Side-chain swaps in a nanobody against DNA polymerase III subunit chi

Target sequence: MPQVIFYQLTSSDNGVAGRASEVIASAFANKQKISVLCDTQAQAEEVDELLWQLPADRFVPHNLFGEGPQSGTPVEICWRPEQVARRQMVVNVGSGMVPSPNQHRQIIDFVPVDENAKQAARVRYKNYQQAGCNMQFKSA

Starting nanobody: QLQLVESGGGLVQAGGSMRLSCAASRNIVGASVGWHRQAPGKQRELVAKIYKDITTYADSVKGRFTISRDNTKNTVYLQMNSLKVEDTAVYYCAAMDYEGELGYWGQGTQVTVSS

The site on the chi subunit combines a hydrophobic patch (Trp52, Phe59, Pro61), acidic side chains (Asp48, Glu49, Glu67) and a loop bearing Gly68, Pro69 and Thr73. Binder His36, Ala94, Met96 and Trp105 gather around target Trp52, while binder Lys49 forms salt bridges with Asp48 and Glu67.

All structures and binding effects here are computed, not measured, and may be mistaken. Numbering is sequential along each chain and follows no antibody scheme. Every swap is in the binder, and each mutant is compared with the baseline, the best design so far.

Mutant 1. Glycine 103 to alanine adds a methyl group in CDR3, where the glycine grazes target Phe59. The sequence containing it is predicted to bind more loosely. No reliable pose emerges, so the contacts offer no explanation.

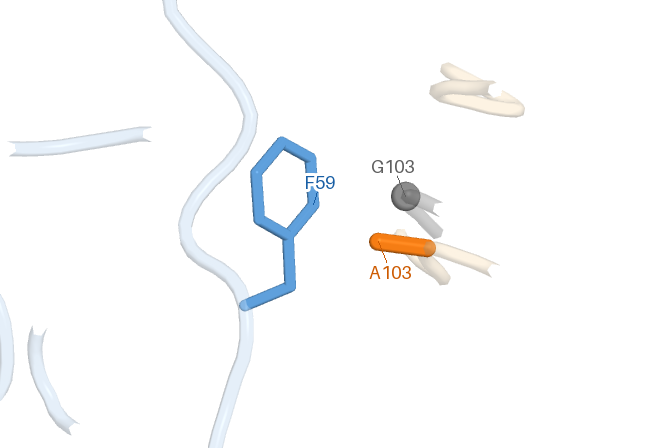
Glycine 103 to alanine near target Phe59, with the old residue in gray, the new one in orange and the target in blue. Dashes in these pictures mark polar contacts in a single prediction; the discussion ignores those that don't recur across predictions.

Mutant 2. Leucine 102 to phenylalanine alters the neighboring CDR3 residue, which also just brushes target Phe59. The prediction: a worse binder. Aromatic rings can pack well together, but this mutant's placement is too uncertain to show whether these do.

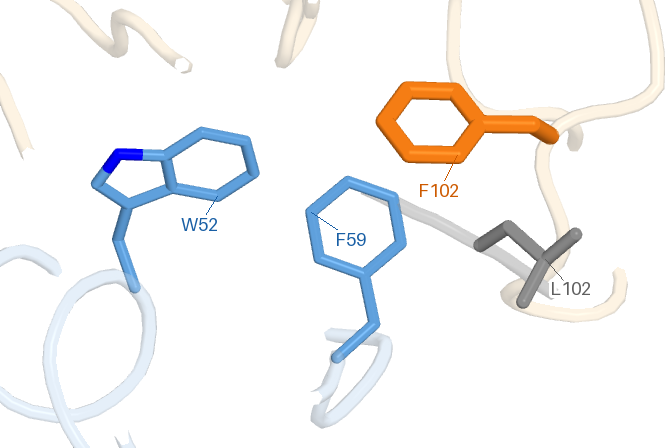
Leucine 102 to phenylalanine, with target Trp52 and Phe59.

Mutant 3. Serine 32 to tyrosine comes with leucine 102 to arginine. Ser32, in CDR1, has no lasting target contact, and Leu102 skims Phe59. The model marks the pair as a worse binder. It finds no dependable arrangement, and the effects of the two larger side chains cannot be separated.

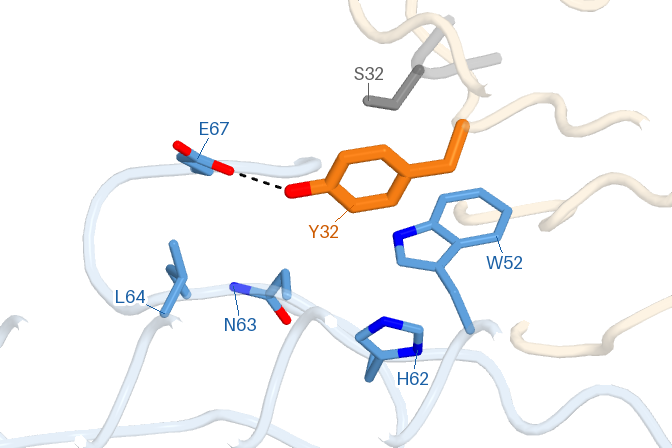
Serine 32 to tyrosine, with target Trp52, His62, Asn63, Leu64 and Glu67.

Mutant 4. Tyrosine 98 to methionine replaces a CDR3 ring lying against target Gly68, Pro69 and Thr73. The variant shows poorer predicted binding. Its contacts are unresolved, but a flat ring plausibly covers a glycine and proline surface better than a flexible chain does.

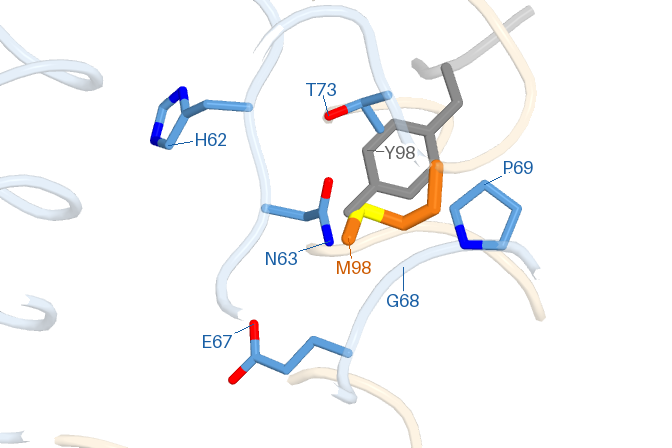
Tyrosine 98 to methionine, with target residues including Gly68, Pro69 and Thr73.

Mutant 5. Glutamate 101 to leucine removes a CDR3 charge that rests on target Pro61. Modelled binding is preserved, and the baseline stays. Leu101 touches Pro61 and also Pro74, with no evident benefit from the added nonpolar contact.

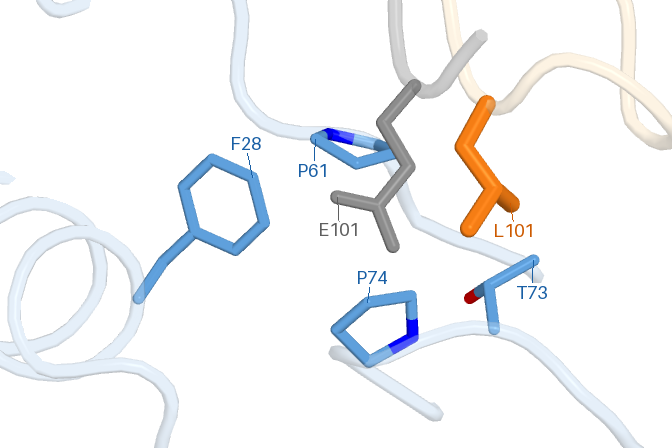
Glutamate 101 to leucine, with target Phe28, Pro61, Thr73 and Pro74.

Mutant 6. Tyrosine 51 to leucine changes a CDR2 residue that leans on target Gly68 and Pro69. The sequence containing it is expected to bind more loosely. The model cannot place it with confidence, though branched leucine may fit this loop less well than a broad aromatic face.

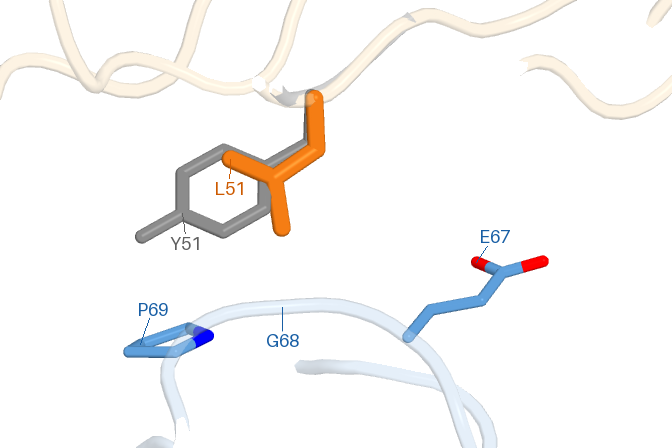
Tyrosine 51 to leucine, overlaid on the earlier design's pose, with target Glu67, Gly68 and Pro69.

Mutant 7. Threonine 56 to arginine replaces a short CDR2 residue that hydrogen-bonds to target Glu67. The computed result: a better binder, and the new baseline. Arg56 forms salt bridges with both Glu45 and Glu67, and binder Ile54 now meets Glu67. The long, positive side chain probably helps by linking an acid on the target's helix to another on its loop.

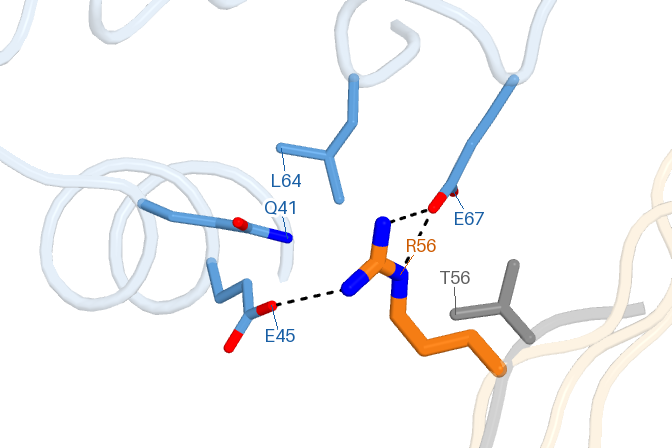
Threonine 56 to arginine, with target Gln41, Glu45, Leu64 and Glu67.

Mutant 8. Glycine 103 to glutamine adds a polar side chain where the baseline lightly touches target Trp52 and Phe59. The model rates this a roughly neutral change, and it is not kept. Gln103 hydrogen-bonds to the Trp52 backbone and lies against Phe59. Binder Arg44 also reaches target Gln53, and binder Tyr98 bonds to the His62 backbone. The cost of ordering and desolvating glutamine may offset these gains.

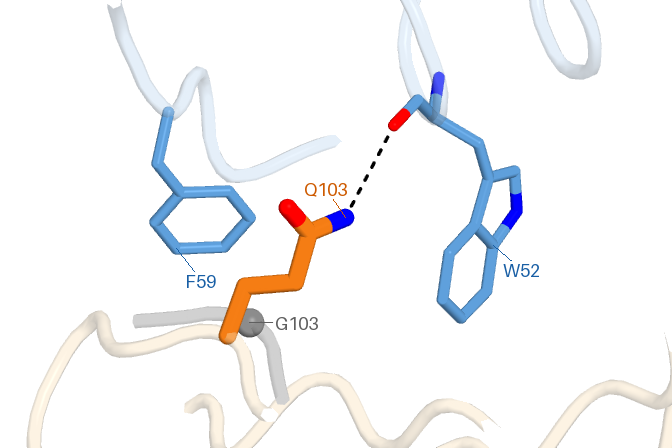
Glycine 103 to glutamine, with target Trp52 and Phe59.

Mutant 9. Glycine 103 to tyrosine puts a ring at that same fringe of target Trp52 and Phe59. The variant shows poorer computed binding, although Tyr103 sits against target Arg58 and Phe59. Size alone does not explain this, since glutamine is tolerated while the smaller alanine loses ground on the earlier baseline.

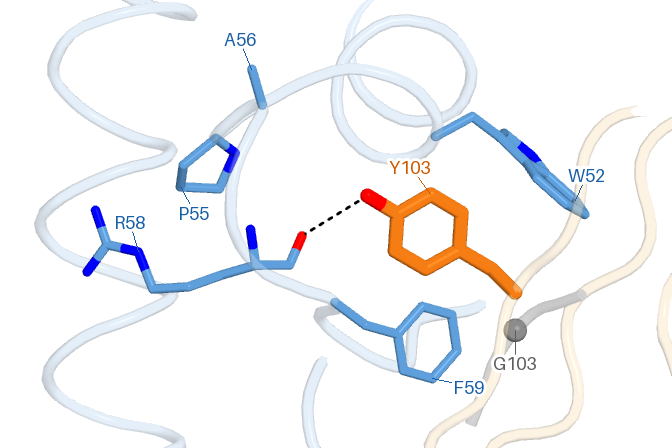
Glycine 103 to tyrosine, with target Trp52, Pro55, Ala56, Arg58 and Phe59.

Mutant 10. Arginine 56 to asparagine puts a short amide in place of the residue bridging target Glu45 and Glu67. Predicted binding is greatly diminished. No trustworthy pose results, and the likely reason is that asparagine has neither the charge nor the reach to join the two acids.

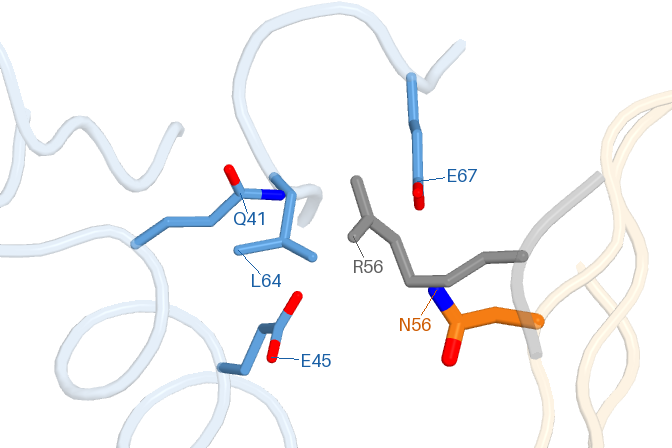
Arginine 56 to asparagine, with target Gln41, Glu45, Leu64 and Glu67.

Mutant 11. Glutamate 101 to leucine returns on the Arg56 baseline, where the glutamate contacts target Phe28, Pro61 and Pro74. This sequence is predicted to bind about as tightly, and Glu101 stays. Leucine keeps both prolines but loses Phe28, and binder Ile54 parts from target Glu67. The charge at position 101 appears dispensable.

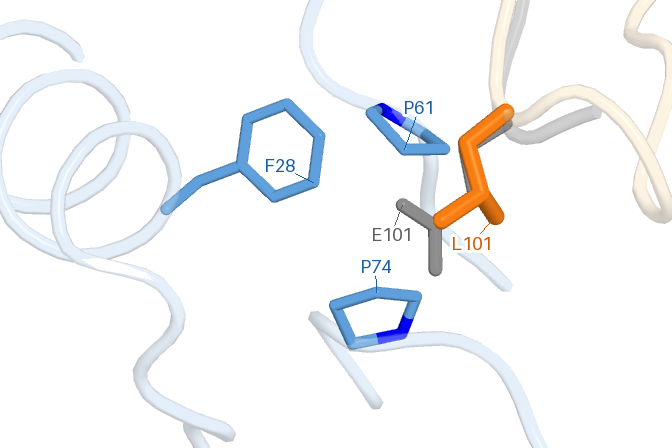
Glutamate 101 to leucine, with target Phe28, Pro61 and Pro74.

Mutant 12. Arginine 56 to serine comes with tyrosine 98 to glutamine. The arginine pairs with target Glu45 and Glu67, and the tyrosine covers Gly68, Pro69 and Thr73. The prediction: a far worse binder, with no well-defined placement. Removing both the salt bridges and the ring could account for this, though their shares are unknown.

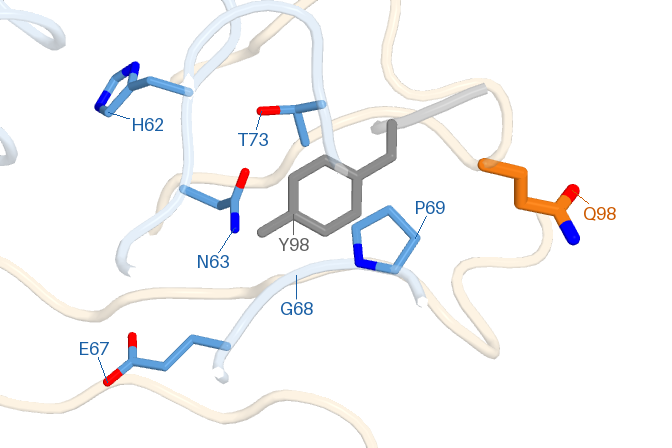
Tyrosine 98 to glutamine, overlaid on the earlier design's pose, with target residues including Gly68, Pro69 and Thr73.

Mutant 13. Methionine 96 to glutamine and tyrosine 98 to serine both alter CDR3. Met96 nestles among target Trp52, Phe59, Pro61 and His62, while Tyr98 lies on Gly68, Pro69 and Thr73. The model marks the pair as a worse binder. The pose shifts, and Gln96 keeps Phe59 and Pro61 and hydrogen-bonds to the His62 backbone but leaves Trp52. Ser98 scarcely reaches Pro69, and binder Tyr51 gains a bond to the Gly68 backbone. The new hydrogen bonds apparently fail to repay the lost packing, though neither swap can be blamed alone.

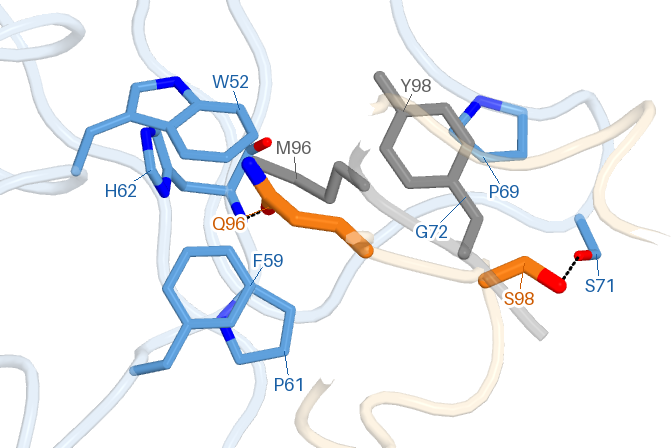
Methionine 96 to glutamine and tyrosine 98 to serine, with target residues including Trp52, Phe59, Pro61, His62 and Pro69.

Mutant 14. Arginine 56 to methionine accompanies glycine 103 to methionine. Arg56 bridges target Glu45 and Glu67, and Gly103 grazes Trp52 and Phe59. The variant shows much poorer predicted binding, and its contacts cannot be assigned reliably. Methionine is long but uncharged, so lost salt bridges are a plausible cause, although Met103 may contribute.

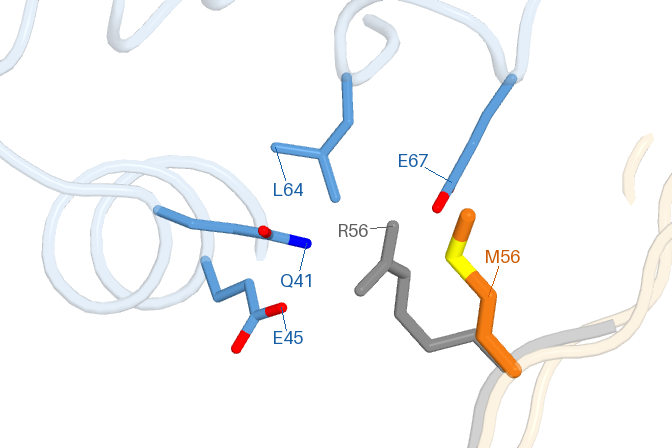
Arginine 56 to methionine, overlaid on the earlier design's pose, with target Gln41, Glu45, Leu64 and Glu67.

Mutant 15. Arginine 56 to lysine offers target Glu45 and Glu67 a different positive partner. Modelled binding is diminished. Lys56 lies along Glu45 and keeps that salt bridge but loses Glu67. Charge alone seems insufficient, and arginine's broad guanidinium group probably spans the two acids better than lysine's single amine.

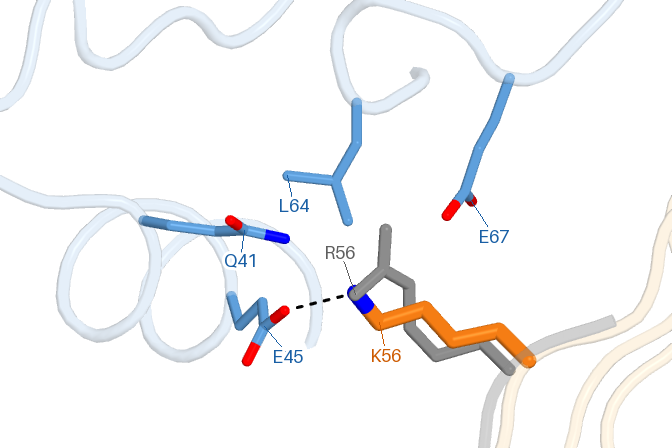
Arginine 56 to lysine, with target Gln41, Glu45, Leu64 and Glu67.

Mutant 16. Alanine 58 to arginine in CDR2 comes with glutamate 99 to aspartate in CDR3. Neither old residue touches the target consistently. The sequence containing both is predicted to bind more tightly and becomes the baseline. Binder Arg58 forms a salt bridge with target Glu49, while Asp99 finds no steady partner. Binder Arg44 also meets target Gln53, and binder Tyr98 hydrogen-bonds to the His62 backbone. The new charge pair is a plausible explanation, but no mutant isolates it.

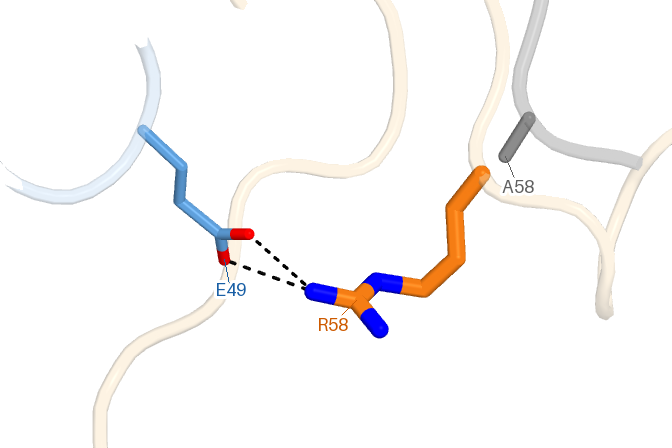
Alanine 58 to arginine, with target Glu49.

Mutant 17. Serine 32 to threonine adds a methyl group to a CDR1 residue that now faintly contacts target Trp52. The computed result: a better binder, and the swap is kept. Thr32 rests against the tryptophan, suggesting that the methyl fills a small gap beside the ring.

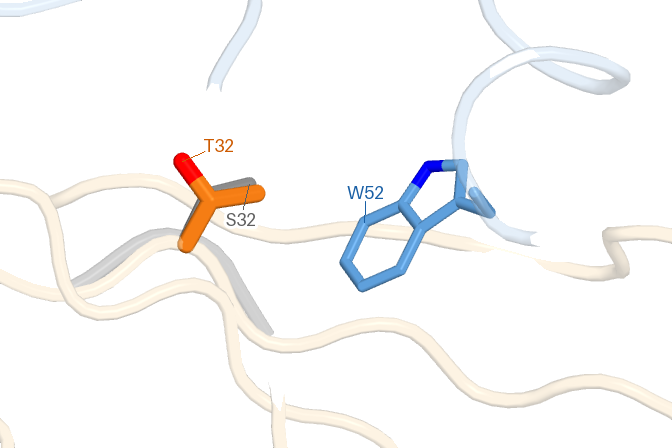
Serine 32 to threonine, with target Trp52.

The best design overall is mutant 17: QLQLVESGGGLVQAGGSMRLSCAASRNIVGATVGWHRQAPGKQRELVAKIYKDITRYRDSVKGRFTISRDNTKNTVYLQMNSLKVEDTAVYYCAAMDYDGELGYWGQGTQVTVSS

It carries serine 32 to threonine, threonine 56 to arginine, alanine 58 to arginine and glutamate 99 to aspartate. It is predicted to bind far better than the starting nanobody, with moderate confidence in the modelled interface.

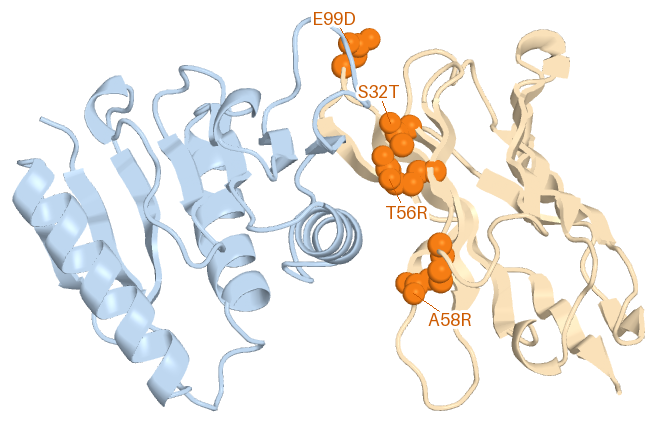
The whole final complex, with the target in pale blue, the binder in pale orange and the side chains that differ from the start as orange spheres.

Against this target, the predictions favor positive CDR2 side chains facing the acidic residues. Arginine at binder position 56 has the clearest support, reaching both target Glu45 and Glu67. Binder Arg58 pairs with Glu49, though it is tested only alongside Asp99, and the unvaried binder Lys49 pairs with Asp48 and Glu67.

They also favor close packing around target Trp52, supplied by a compact threonine at binder position 32 together with His36, Ala94, Met96 and Trp105. Tyrosines at binder positions 51 and 98 suit the loop around target Pro69, while position 101 accepts either glutamate or leucine.

The predictions argue against short, neutral or lysine replacements for Arg56, against giving up either tyrosine ring, and against phenylalanine at 102 or alanine or tyrosine at 103. Extra contacts from positions 101 and 103 bring no expected gain in binding.